Engineer: Which surface does this minibinder cover on its target, a DUF4352 domain-containing protein from Streptomonospora?

Target: MEKKRYLVHCLTWTVAATSLLVVPFSSASAAATSPSPSPGSESTPGTSASPALGSTESSGELENVSDAMAEVLDLKHSTSSGLTVLTVRITNTGTENIHANNFANPIYDYRHTHLSGVTLLDESSQIRHHPLIDAETNCLCSGYVSLSPYDPLIEPNQSVDYWTTYRTPSDTASFTVEIPGFDPIENVPVG

Starting binder: MKKYKEEPPKYISDDDDGEIISIFKALQSSLPPDEDDPSEVKFSEEFEEKNAEYRKKLLDFIDSA

Analyst: It covers several strands and the neighboring loops. The binder's opening segment runs along target residues Q126 to A135, while its two helices and their connecting loop reach across L83, V85, L140, Y150 and W163. All structures and binding effects here are computed, not measured.

Engineer: What does E to Q at binder position 45 do?

Analyst: Predicted affinity is essentially unchanged. Neither side chain at this second-helix position keeps a contact with the target, so the charge seems dispensable. The starting design stays.

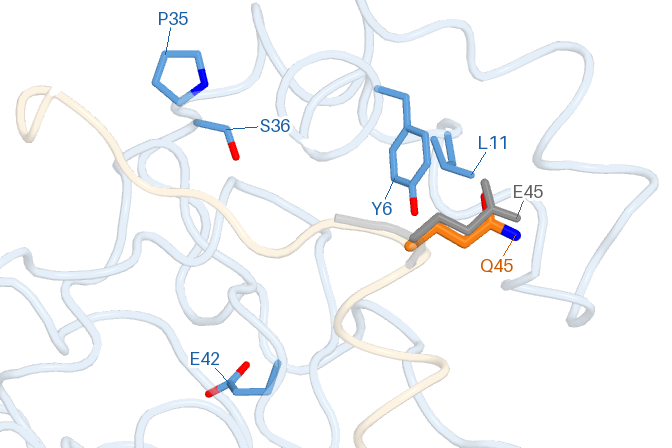
E to Q at position 45, with the old side chain gray, the new one orange and target residues, including P35, S36 and E42, blue. Each close-up shows one of several predicted models, with close polar atoms joined by dashes; a bond that most other predictions lack is treated as absent in the text.

Engineer: And S to H at position 44?

Analyst: The mutant is predicted to bind about as tightly, so it is set aside. Unlike serine, histidine grazes target P152 from the connecting loop, but the binder moves, losing some contact with target Y150 and a salt bridge to E155.

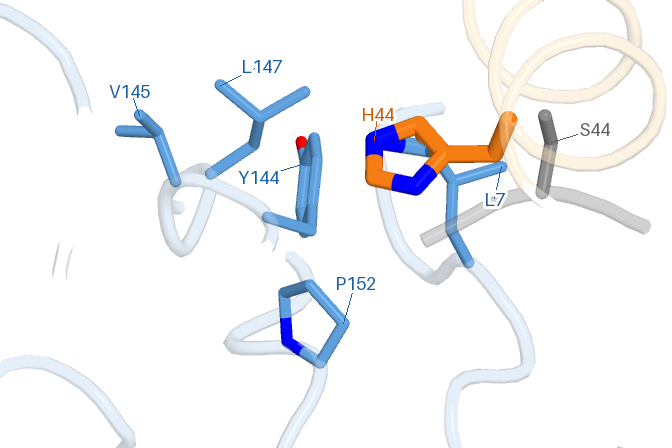
S to H at position 44 near target Y144 and P152, with the old binder overlaid on the new pose.

Engineer: What about E to W at position 6, I to D at 12 and L to F at 58?

Analyst: Predicted affinity decreases sharply, and they are dropped. No reliable binding arrangement emerges. Originally, in the opening segment, E6 forms a salt bridge with target R128 and I12 rests against target L140; the second helix's L58 meets target W163. Losing the charge pair or burying an aspartate could be costly, but the effects cannot be separated.

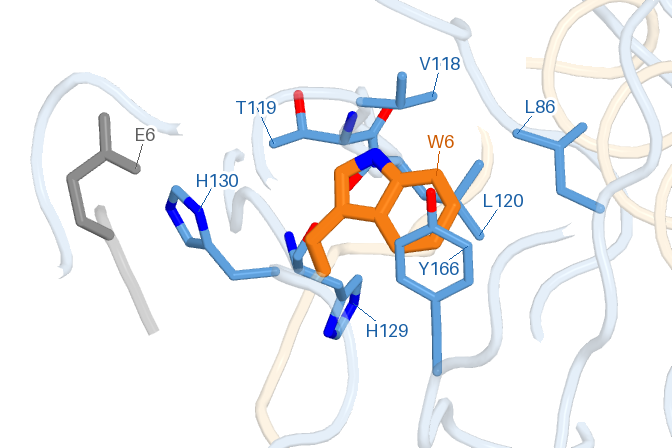
E to W at position 6 near target H129 and H130, with the mutant overlaid on the earlier pose.

Engineer: How does E to D at position 40 fare?

Analyst: It makes no clear difference to predicted affinity and is not kept. The shorter loop side chain lets go of target L153, a contact that apparently matters little.

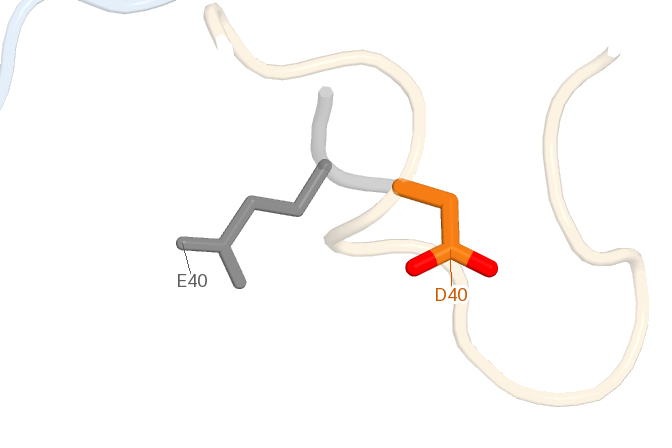
E to D at position 40, with the old binder overlaid on the new pose and no target residue near enough to draw.

Engineer: And F to I at position 43?

Analyst: Predicted affinity increases, making this the best design so far. This loop residue keeps target P152, L153 and V160 and trades Y162 for I154. A smaller, branched side chain may fit that hydrophobic patch better. The binder also resettles, adding polar contacts with target D134 and R111, which could contribute.

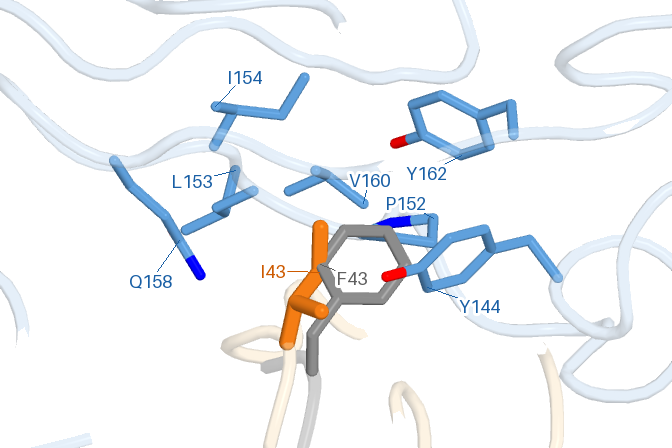
F to I at position 43 among target P152, L153, I154, V160 and Y162.

Engineer: What happens with I to D at position 62?

Analyst: This is predicted to destabilize the complex severely and is rejected. Late in the second helix, isoleucine lies against target S78, L83 and V85. With aspartate, the binder has no dependable placement, probably because a charge is poorly suited to that largely nonpolar surface.

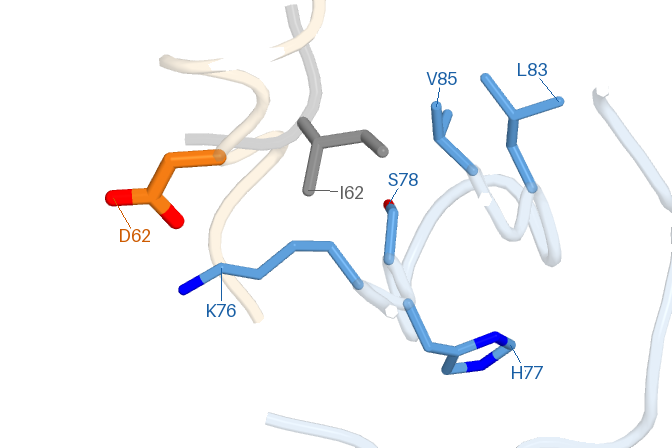
I to D at position 62 near target S78, L83 and V85, with the mutant overlaid on the earlier pose.

Engineer: Take P to A at position 8, L to Y at 27 and E to L at 48.

Analyst: This mutant is predicted to bind much more tightly and becomes the best design so far. In the first helix, Y27 retains leucine's contact with target W163, adds S142 and hydrogen-bonds to the G143 backbone. In the second, L48 settles against target V160, where glutamate only skimmed Q158 and S159. Position 8 brushes target Y108 either way. The added hydrogen bond and hydrophobic contact are plausible causes, though neither is isolated.

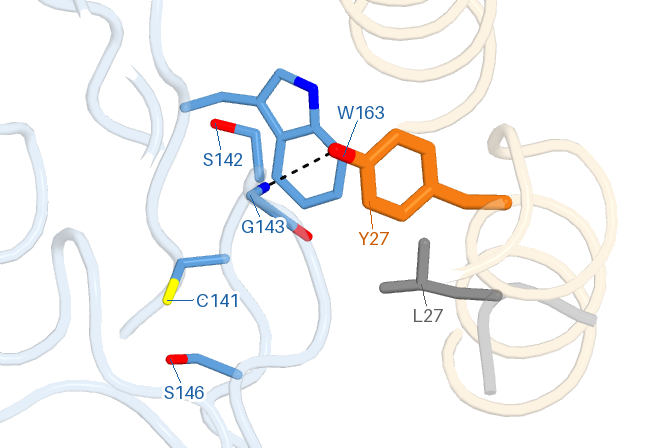
L to Y at position 27 beside target S142, G143 and W163.

Engineer: What about Q to K at position 28?

Analyst: Predicted affinity holds steady, so glutamine stays. From the first helix it only grazes the target, and lysine likewise just brushes the acidic D134 and E136 without forming a salt bridge.

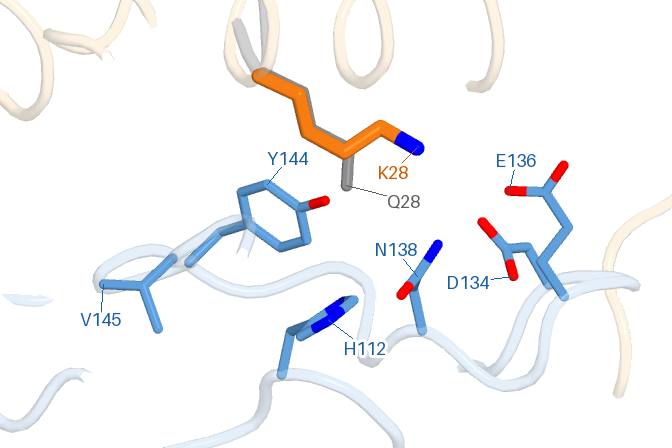
Q to K at position 28 near target D134, E136 and N138.

Engineer: And E to N at position 7, E to K at 40 and F to R at 47?

Analyst: The complex is predicted to be about as stable, and none is retained. N7 loses a hydrogen bond to target H129 but preserves backbone pairing with R128. K40 leaves target H99 and L153. In the second helix, R47 replaces the ring's contacts with target G143, Y144 and Y162 with a hydrogen bond to the Y144 backbone. Gains and losses may cancel.

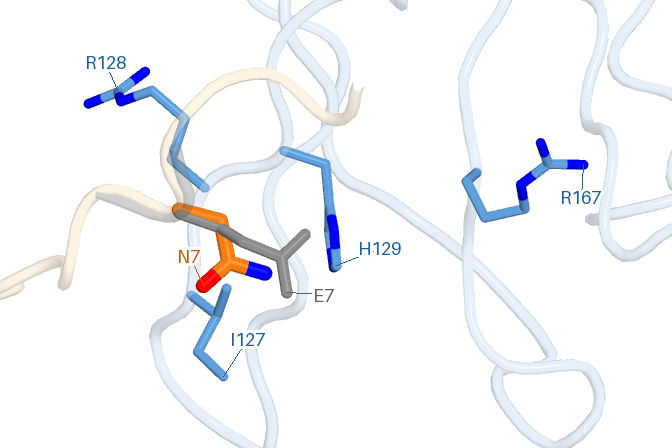
E to N at position 7 beside target I127, R128 and H129.

Engineer: How about K to F at position 2, D to K at 34 and L to H at 58?

Analyst: The mutant is predicted to bind far more weakly and is discarded. Near the binder's start, F2 forfeits a salt bridge to target E123. Yet the loop's K34 gains target Y144 and Y150, and H58 adds target V85 and a hydrogen bond to T165 while keeping W163. The lost charge pair or a partly buried histidine might outweigh those gains.

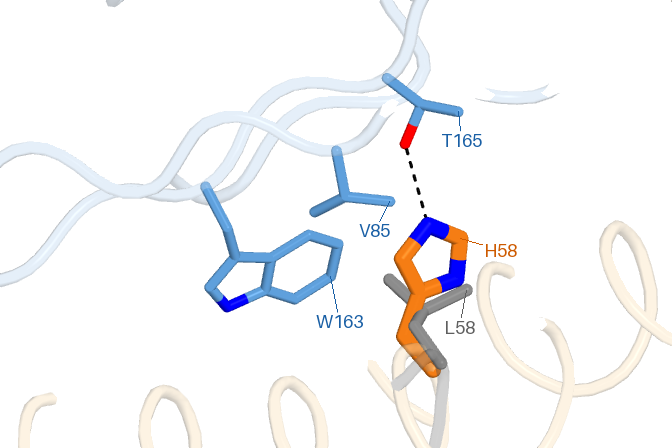
L to H at position 58 against target V85, W163 and T165.

Engineer: What of E to L at position 7, D to R at 17 and V to Y at 41?

Analyst: Predicted affinity decreases, so these are left behind. L7 loses the hydrogen bond to target H129, while the loop's Y41 gains target V145 and P152. In the first helix, R17 gives up a salt bridge to target R167, which binder D16 takes over. Repulsion between the arginines is possible, but blame remains uncertain.

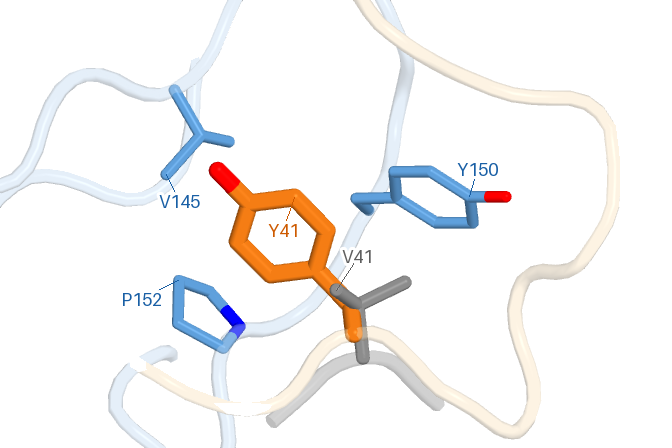
V to Y at position 41 beside target V145, Y150 and P152.

Engineer: And K to V at position 10, E to K at 40 and N to Q at 51?

Analyst: Predicted binding is about level, and the best design so far stands. V10 keeps its backbone bond to target I133 and adds L132, while K40 again disengages. The second helix's longer Q51 reaches target S142, G143 and Y162, but binder F47 loses Y144 and Y162, perhaps offsetting that.

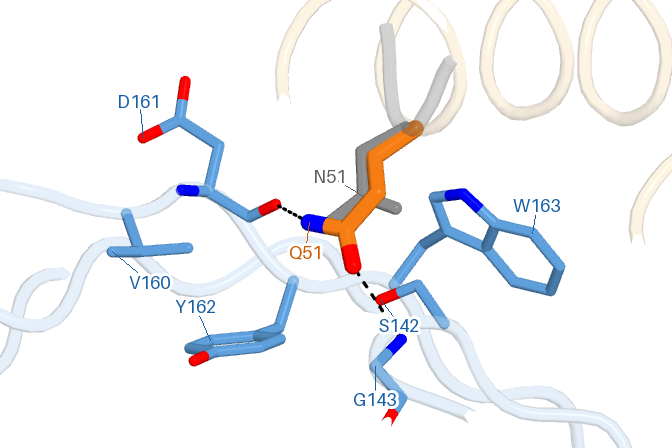
N to Q at position 51 among target S142, G143, D161, Y162 and W163.

Engineer: What does F to Y at position 24 do?

Analyst: It leaves predicted affinity much the same and is not adopted. This first-helix ring stays against target C139 and L140 and gains a hydrogen bond to the C139 backbone, but loses N138 and W163, seemingly an even trade.

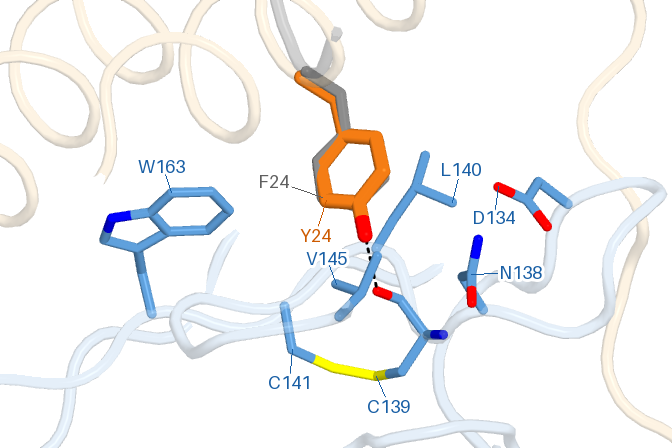
F to Y at position 24 near target N138, C139, L140 and W163.

Engineer: Consider P to T at position 9, Y to W at 27 and P to V at 38.

Analyst: Together they are predicted to destabilize the complex greatly, and are not carried forward. T9 abandons target Y108, Y110 and I133 for H130 and L132. W27 moves to target V145 and L147, losing W163 and the G143 hydrogen bond. The loop's V38 loses a faint contact with target P149. The binder repositions, possibly because both the proline and tyrosine anchors are gone.

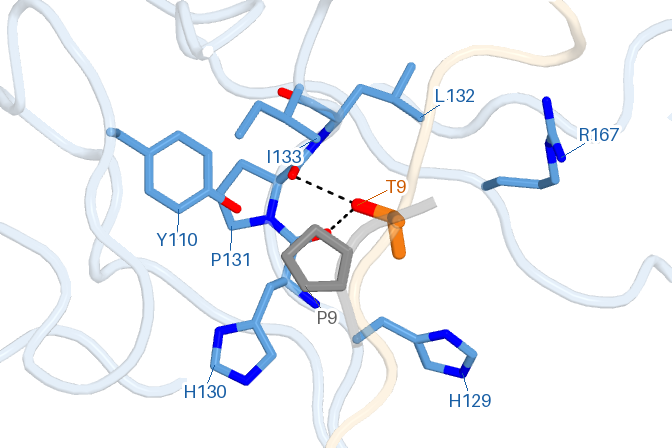
P to T at position 9 near target Y110, H130, L132 and I133.

Engineer: And F to W at position 24 with A to S at 65?

Analyst: The pair is predicted to stabilize the complex, giving a new best design so far. W24 keeps target C139, L140 and W163 and hydrogen-bonds to D134; its indole offers both a broad face and a donor. Terminal S65 hydrogen-bonds to target S78, replacing alanine's backbone bond to S80. Either mutation could be responsible.

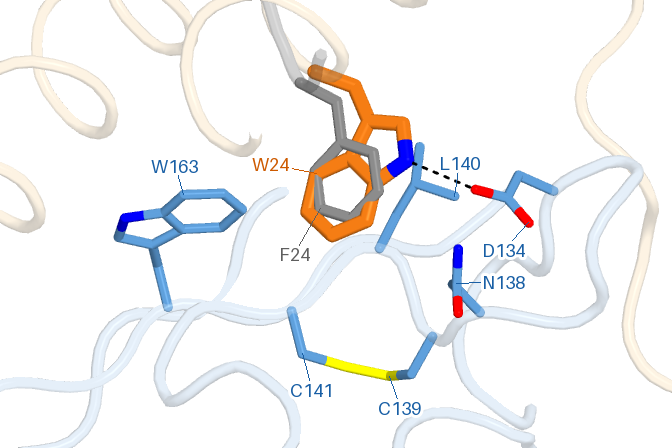
F to W at position 24 among target D134, C139, L140 and W163.

Engineer: What about K to I at position 5 and Y to W at 11?

Analyst: Predicted affinity hardly moves, so neither is kept. In the opening segment, I5 preserves backbone pairing with target Q126 and R128 and adds I127. W11 adds target T137 to I133, D134 and A135. The extra contact seems to offer little.

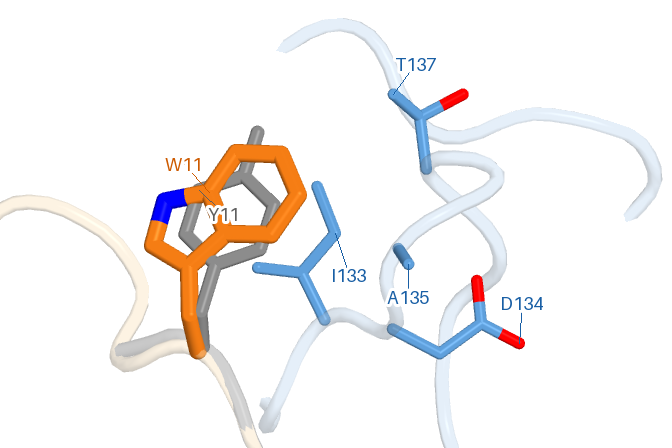
Y to W at position 11 beside target I133, D134, A135 and T137.

Engineer: Which design comes out best overall?

Analyst: The one carrying A8, W24, Y27, I43, L48 and S65, which is predicted to bind far more tightly than the start.

Final binder: MKKYKEEAPKYISDDDDGEIISIWKAYQSSLPPDEDDPSEVKISEEFLEKNAEYRKKLLDFIDSS

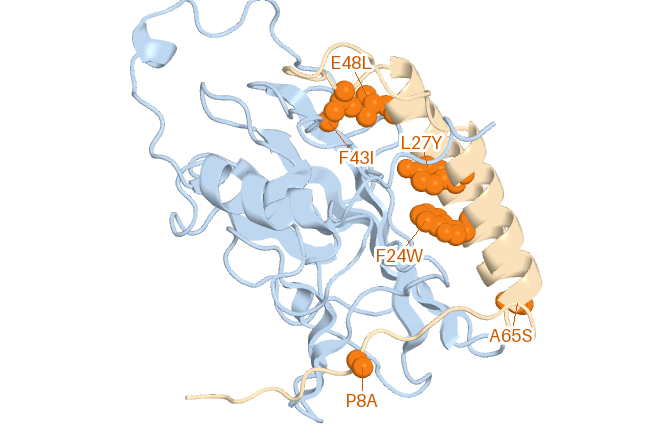
The final complex, with the target pale blue, the binder pale orange and side chains that differ from the start as orange spheres.

Engineer: So what does this target want from a binder?

Analyst: The predictions favor an opening segment that pairs its backbone with target Q126, R128 and I133, with proline at binder position 9 and a hydrophobic residue at 12. The best design matches charges too: binder K2, E6 and D17 face target E123, R128 and R167.

They also favor aromatic hydrogen-bond donors, tryptophan at 24 and tyrosine at 27, around target W163, and aliphatic side chains at 43, 48, 58 and 62. Binder positions 28, 40, 44 and 45 tolerate the changes tried. The clearest thing to avoid is aspartate at 62, beside target L83 and V85. Breaking salt bridges or replacing P9, I12, Y27 or L58 also looks risky, though that evidence comes only from combined mutations.